The target was a ketosteroid isomerase-like protein from Streptosporangiaceae.

Target sequence: MRIDEFFATYAAALVAGDLDGIAAAYAYPCLILADDFSLAVQEAAEVKRAFDGAAERHRAQGLVGARPLVGAVDKVTERLVDVDVRWEYLDDGGVVRERDHYRYTLHLGEGGEAAIRVVVAIPG

Starting nanobody, numbered sequentially along the chain: QLQLVESGGGLVQAGGSMRLSCAASGSLIDDMYGWHRQAPGKQRELVAAIYNDDTQYDDSVKGRFTISRDNTKNTVYLQMNSLKVEDTAVYYCARLDMYRPQWPYWGQGTQVTVSS

In silico complex, binder last:
Amino acid sequence: MRIDEFFATYAAALVAGDLDGIAAAYAYPCLILADDFSLAVQEAAEVKRAFDGAAERHRAQGLVGARPLVGAVDKVTERLVDVDVRWEYLDDGGVVRERDHYRYTLHLGEGGEAAIRVVVAIPG
Amino acid sequence: QLQLVESGGGLVQAGGSMRLSCAASGSLIDDMYGWHRQAPGKQRELVAAIYNDDTQYDDSVKGRFTISRDNTKNTVYLQMNSLKVEDTAVYYCARLDMYRPQWPYWGQGTQVTVSS
């Protein structure tokens, strides 16, 4: 498994509104952490509900693309990898209109498959 | 269109109690809601959040404030007890966007004023 291929697949699912593909990127339970809140997601149905309609709302705002810029990769254990990712959200002219910054903890399965266990939202 | 409408604010004496309500235009299930407050000259801060049956609180209100929900009324509540002058703020209800974990959906706010 390649980290860049994992995030490319996840980005394509996000843009397409592919709820099954989005939920397949996660392992459960997973944590979403920010400075002021935490959220434990127990199962795929919760992710599908959370992302339902999101791609359409982003397109209505003129955002038609999502580009993950994979930065630092830190192998924390044999099966846990922390990945710094900056996201660029693009309009139909290819101009970056919005950005996000996350740190992900990926769990690597026995077959080399990756899944998100932790998302940390980084300000700025 | 998602709408969030706060009510229940007003003037209260220190040590008193008040309940805020946030009526949502849709289901509360599998969506995260938060009560935020903004005092004059300060940044908006999350004071309590609820996701299904899970709740969390800022340390400054823990033990005094309780967030809850009524799924049949699509309403989120903030029960505020043992109020202090420093709790004076405009209180806002917000819904989390889990696609981009942030709070893009806000109500208009309700003023809470705690007098000594």

All structures and changes in binding described here were predicted by a computational model, and none was measured in the laboratory.

The first variant changed arginine 100 to valine in the nanobody's CDR3 and was far less likely to bind, by the model. Arg100 had formed salt bridges with the target's Glu98 and Asp100 while lying against its His58 and Tyr89. Valine could not be placed reliably, so its contacts were unknown, but a short, nonpolar side chain presumably lacked both the reach and the polar groups suited to this acidic patch. The starting design remained the baseline, the best design so far, from which the next variant was made and against which it was compared.

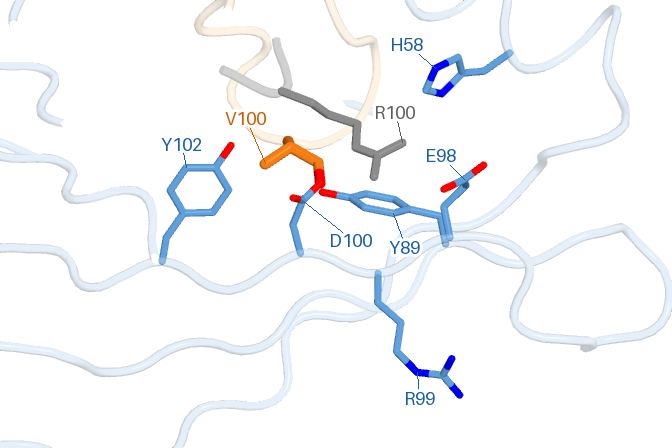
Arginine 100 (gray) to valine (orange), with target residues in blue, including His58, Tyr89, Glu98 and Asp100. Dashes in these pictures mark polar contacts in a single prediction; only those that persist from model to model count as bonds in the text.

At the neighboring position, changing proline 101 to valine made predicted binding far more likely. Proline had touched the target's Ile32 and Tyr102; valine kept both and also reached Phe37 and Ala121. The backbone of binder Arg100 gained a hydrogen bond to target Tyr102, although that arginine stopped packing against Glu98. The branched side chain probably filled this hydrophobic strand surface better, and removing the proline ring may have let the adjoining backbone settle. Val101 was carried forward.

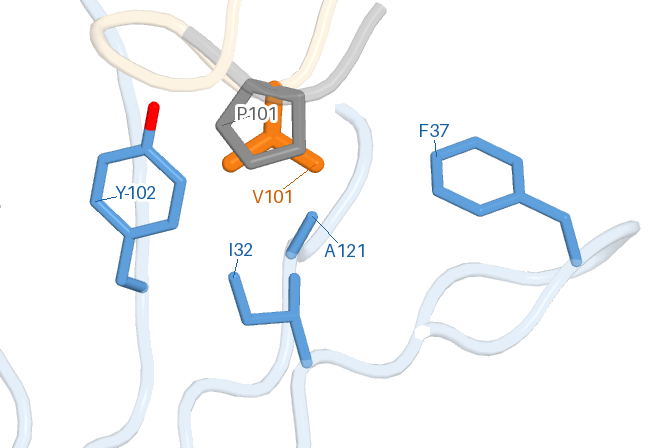
Proline 101 to valine, with target Ile32, Phe37, Tyr102 and Ala121.

Further along CDR3, changing proline 104 to alanine raised the modelled likelihood of binding. Neither residue made consistent contact with the target, so direct interactions did not explain the result. Binder Arg100 did regain its packing against target Glu98, which suggested an indirect effect of freeing the loop from proline's restricted backbone. The variant with Val101 and Ala104 became the baseline.

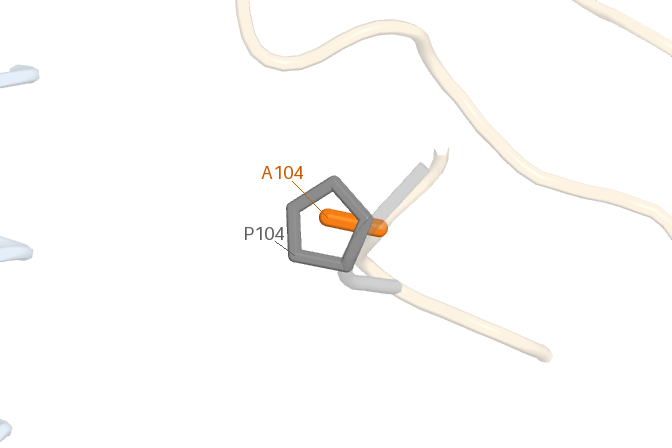
Proline 104 to alanine, with no target residue near enough to be shown.

With leucine 96 changed to tryptophan, also in CDR3, the model found the nanobody far less likely to bind. Both side chains rested against target Phe37, but the surroundings shifted: binder Ala49 came into contact with that ring and Val101 lost it. The salt bridge from binder Asp30 to target Arg49 also disappeared, as did the hydrogen bond from binder Tyr51 to target Glu46. The bulky indole may have crowded Phe37 and disturbed the fit across the interface. Leu96 was retained.

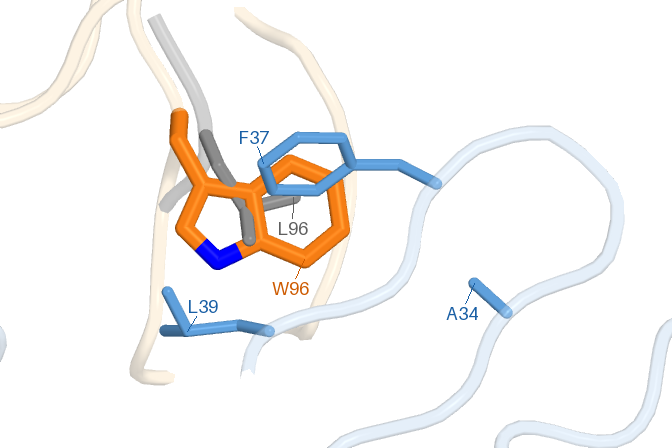
Leucine 96 to tryptophan, beside target Ala34, Phe37 and Leu39.

In CDR1, changing aspartate 31 to histidine gave a variant that was more likely to bind, by the model. Aspartate had only grazed Arg49 and Ala50 on a target helix, whereas histidine packed against Ala50. The gain could have come from removing a carboxylate, which is costly to shield from water when it has no firm polar partner. His31 joined Val101 and Ala104 in the baseline.

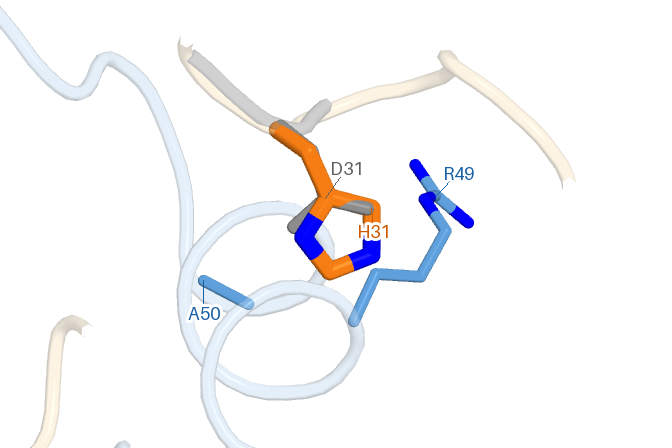
Aspartate 31 to histidine, near target Arg49 and Ala50.

Changing methionine 98 to leucine in CDR3 left the predicted chance of binding about the same. Methionine lay among the target's Ile32, Leu39, Ala50 and Phe51, a hydrophobic patch shared by strands and a helix. Leucine kept all but Leu39, while binder Tyr51 gained packing against target Glu46. The patch seemed to accept either nonpolar side chain, and Met98 stayed.

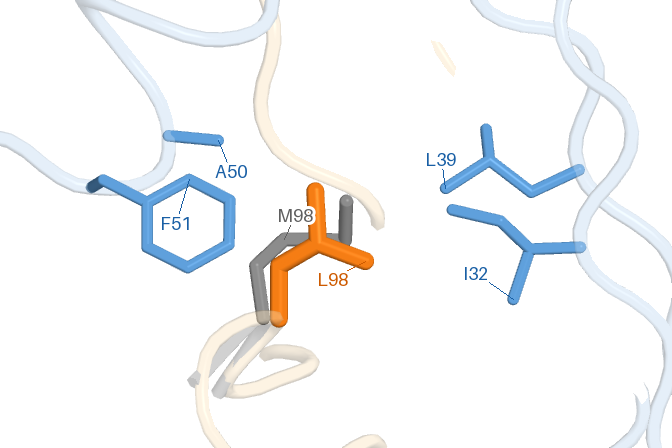
Methionine 98 to leucine, among target Ile32, Leu39, Ala50 and Phe51.

A variant that changed tyrosine 105 to tryptophan, at the end of CDR3, was about as likely to bind as the baseline in the model. Tyrosine both hydrogen-bonded to target Arg57 and lay against it, whereas tryptophan kept only the packing. Perhaps the hydrogen bond contributed little, or the larger ring, a good partner for a guanidinium group, compensated. The replacement was not adopted.

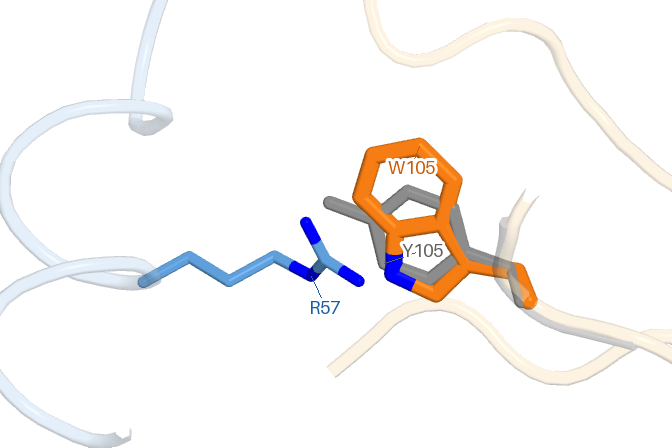
Tyrosine 105 to tryptophan, next to target Arg57.

Back in CDR1, changing histidine 31 to leucine made no appreciable difference to the computed likelihood of binding. Leucine gave up histidine's packing against target Ala50 and, like the original aspartate, merely brushed Arg49 and Ala50. Since it still matched histidine, the earlier gain at this position probably owed more to removing aspartate than to touching Ala50. The baseline kept His31.

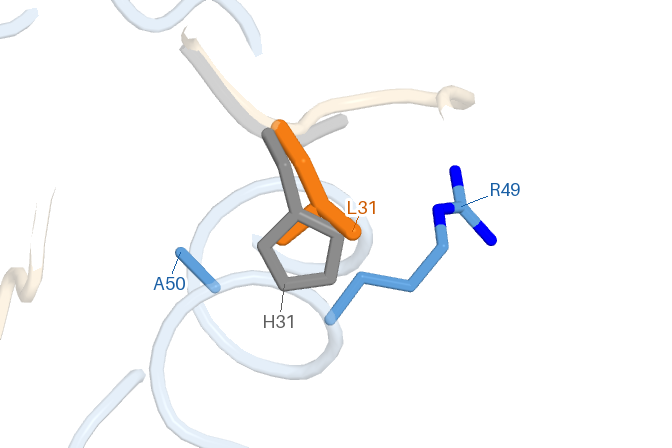
Histidine 31 to leucine, with target Arg49 and Ala50.

When tyrosine 99 was changed to isoleucine in CDR3, predicted binding became less likely. The tyrosine had nestled against the target's Leu14, Ala54, His58 and Tyr89. Isoleucine lost Tyr89, although it kept the others and added contact with Phe51 and a backbone hydrogen bond to target Tyr102. These additions apparently did not make up for a broad aromatic ring that spanned from the helical residues to Tyr89 on a strand. Tyr99 was kept.

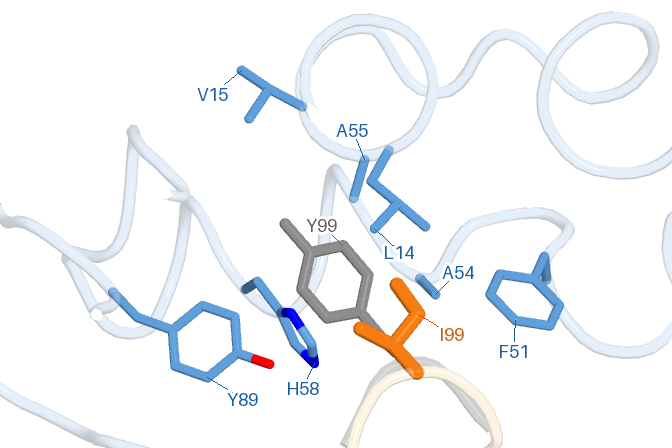
Tyrosine 99 to isoleucine, with target residues including Leu14, Phe51, Ala54, His58 and Tyr89.

Changing the same tyrosine 99 to tryptophan left the nanobody about equally likely to bind, by the model. Tryptophan preserved the tyrosine's partners, including Tyr89, extended to the target's Val15, Phe51 and Ala55, and made a backbone hydrogen bond to its Tyr102. Against this, binder Asp97 lost its hydrogen bond to target His58, and Arg100 its packing against His58 and Glu98. The result fitted a preference for an aromatic ring, with the extra bulk perhaps costing its neighbors as much as it added. The baseline was unchanged.

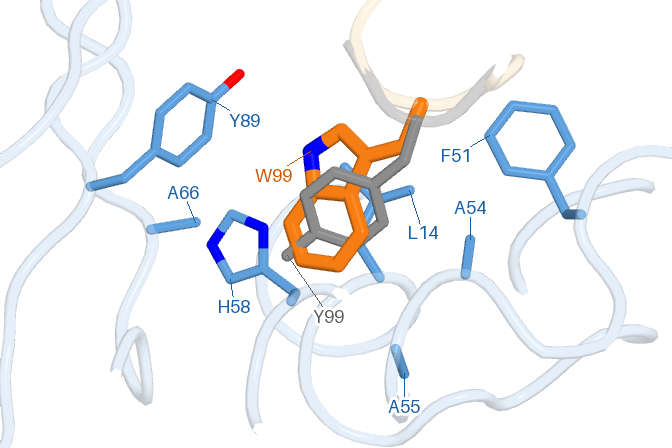
Tyrosine 99 to tryptophan, with target residues including Leu14, Phe51, Ala55, His58 and Tyr89.

The next replacement, valine 101 to isoleucine, had no clear effect on the modelled chance of binding. In the baseline, valine touched the target's Phe37, Tyr102 and Ala121. Isoleucine kept Tyr102 but traded the other two for Ile32 and Val119, suggesting that either branched side chain covered this surface adequately. Val101 was retained.

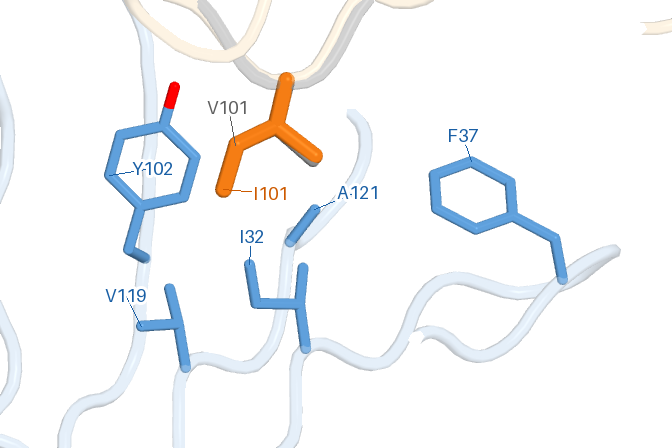
Valine 101 to isoleucine, with target Ile32, Phe37, Tyr102, Val119 and Ala121.

The model judged a change of arginine 100 to histidine to be roughly neutral for the likelihood of binding. Histidine exchanged the salt bridges with target Glu98 and Asp100 for hydrogen bonds to both and to His58, and it still lay against His58 and Tyr89. Other contacts shifted in both directions: binder Tyr99 gained a backbone hydrogen bond to target Tyr102, for example, while binder Asp97 lost its bond to His58. Set beside valine, histidine suggested that this position needed reach and hydrogen bonding more than a full positive charge. Arg100 remained in place.

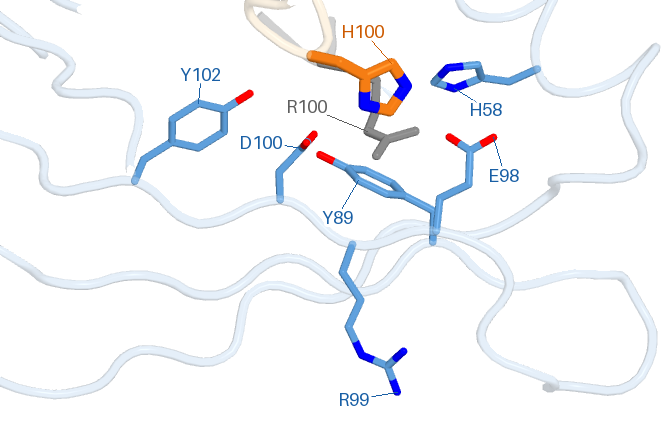
Arginine 100 to histidine, with target His58, Tyr89, Glu98, Arg99, Asp100 and Tyr102.

In CDR1, changing aspartate 30 to phenylalanine produced a variant predicted to be about as likely to bind as the baseline. Aspartate formed a salt bridge with target Arg49 but also sat close to the negative charge of target Glu46. Phenylalanine lay against both and against Ala45, and the backbone of binder Ile29 gained a hydrogen bond to Arg49. The lost attraction may have been balanced by the relieved repulsion and new contacts. Asp30 stayed.

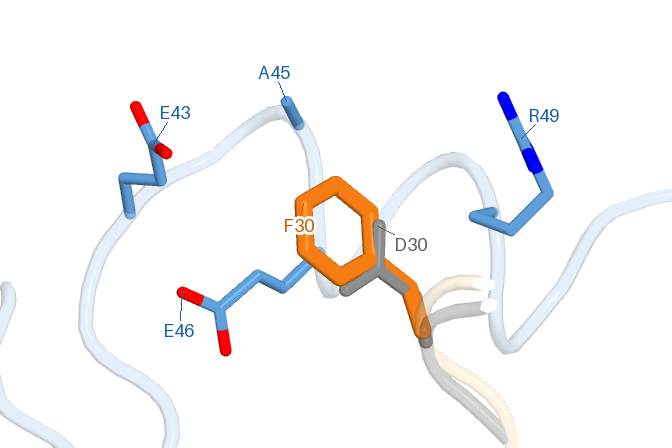
Aspartate 30 to phenylalanine, near target Glu43, Ala45, Glu46 and Arg49.

With tyrosine 105 changed to glutamate, the computed likelihood of binding was essentially unaltered. A salt bridge with target Arg57 took the place of tyrosine's hydrogen bond and packing. That arginine appeared equally well served by an acidic or an aromatic partner, and the baseline kept Tyr105.

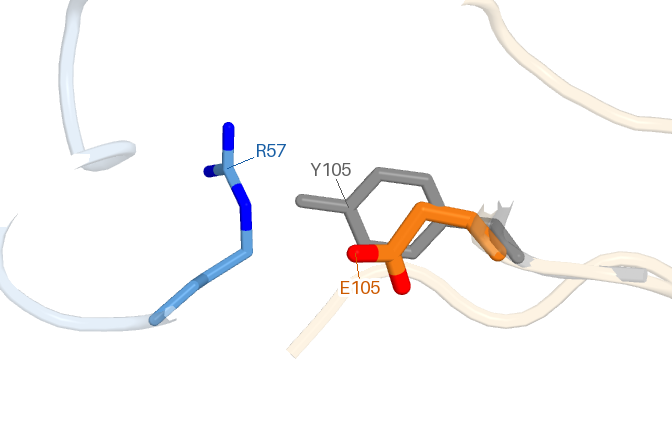
Tyrosine 105 to glutamate, beside target Arg57.

Changing aspartate 30 to asparagine made the nanobody neither clearly more nor less likely to bind, by the model. The neutral amide still rested against the target's Glu46 and Arg49, without the repulsion from the first or the salt bridge to the second. The backbone of binder Ile29 again bonded to Arg49, and binder Tyr51 gained packing against Glu46. As with phenylalanine, the charge seemed to offer little net benefit between two oppositely charged residues. The replacement was not carried forward.

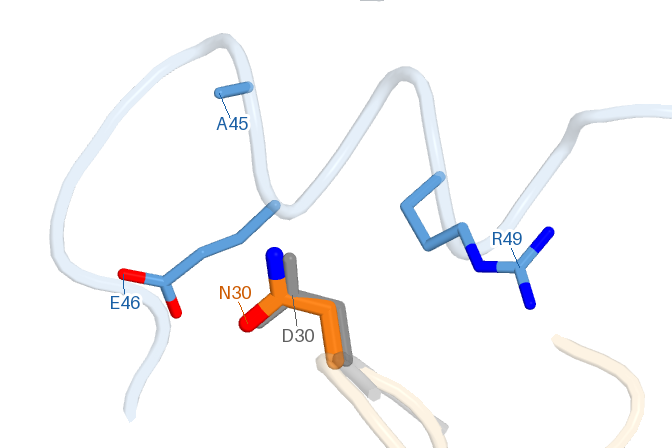
Aspartate 30 to asparagine, with target Ala45, Glu46 and Arg49.

A CDR3 variant changing aspartate 97 to tyrosine roughly matched the baseline in its predicted chance of binding. Aspartate had made a salt bridge with target Arg57 and a hydrogen bond to target His58. Tyrosine still bonded to His58, added hydrogen bonds to the backbone of Ala54 and His58, and lay against Ala54 and Arg57. These contacts along the helix plausibly compensated for the lost charge pair. Asp97 was kept.

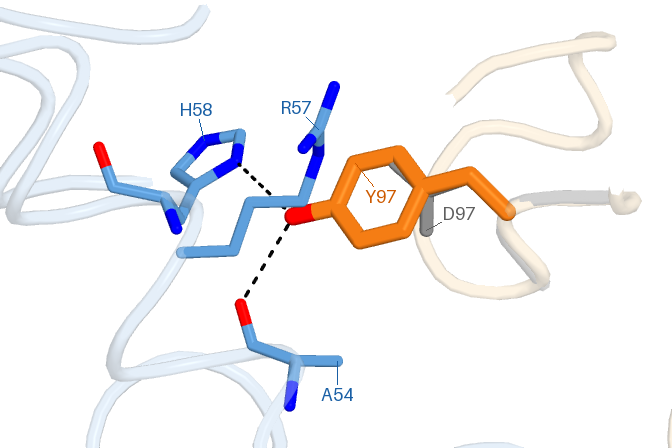
Aspartate 97 to tyrosine, with target Ala54, Arg57 and His58.

Changing alanine 104 to tyrosine left modelled binding about as likely as before. Alanine made only glancing contact with target Arg57, whereas tyrosine reached target Gln61 with a hydrogen bond; meanwhile, binder Asp97 lost its bond to target His58. That such different side chains fared alike supported the idea that the earlier gain here came from removing proline. Ala104 remained.

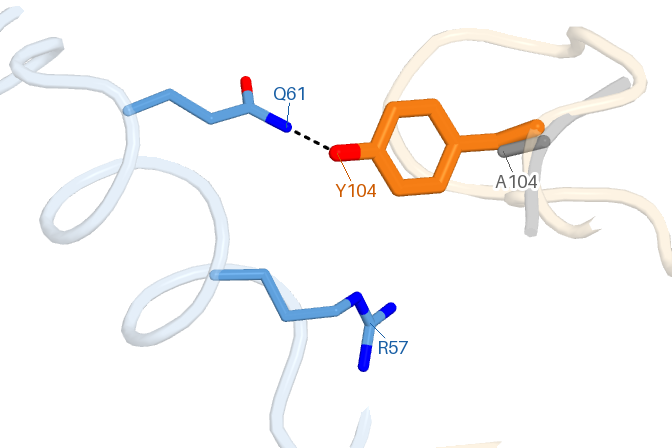
Alanine 104 to tyrosine, near target Arg57 and Gln61.

The best design overall carried three replacements: aspartate 31 to histidine, proline 101 to valine and proline 104 to alanine. By the model, it was far more likely to bind than the starting nanobody, and its interface was predicted with confidence.

Final nanobody: QLQLVESGGGLVQAGGSMRLSCAASGSLIDHMYGWHRQAPGKQRELVAAIYNDDTQYDDSVKGRFTISRDNTKNTVYLQMNSLKVEDTAVYYCARLDMYRVQWAYWGQGTQVTVSS

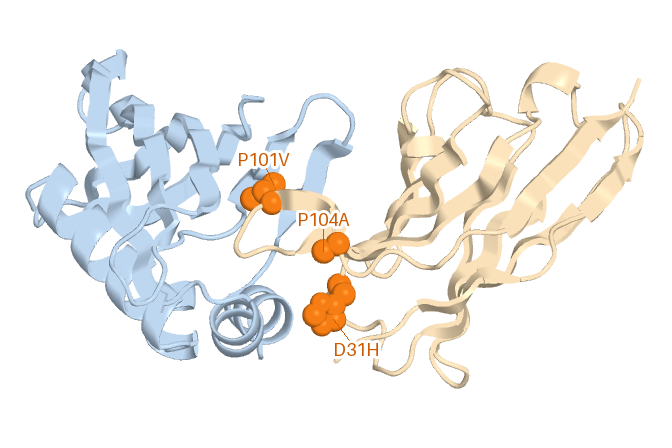
The final complex, with the target in pale blue, the nanobody in pale orange and its His31, Val101 and Ala104 side chains as orange spheres.

Taken together, the predictions favored an interface carried mainly by CDR3. They favored an aromatic ring at binder position 99, reaching target Tyr89; an extended, hydrogen-bonding side chain such as arginine or histidine at 100, facing target Glu98 and Asp100; and valine or isoleucine at 101, on the hydrophobic strand surface. Leucine at 96 suited target Phe37, and methionine or leucine at 98 suited the adjoining nonpolar patch. Binder Met32, Leu46, Tyr51, Gln56, Gln102 and Trp103 also contacted the target but were not varied, while positions 30, 97 and 105 accepted both acidic and neutral residues. The choices to avoid, by the model, were tryptophan at 96, isoleucine at 99, valine at 100, proline at 101 or 104, and aspartate at 31.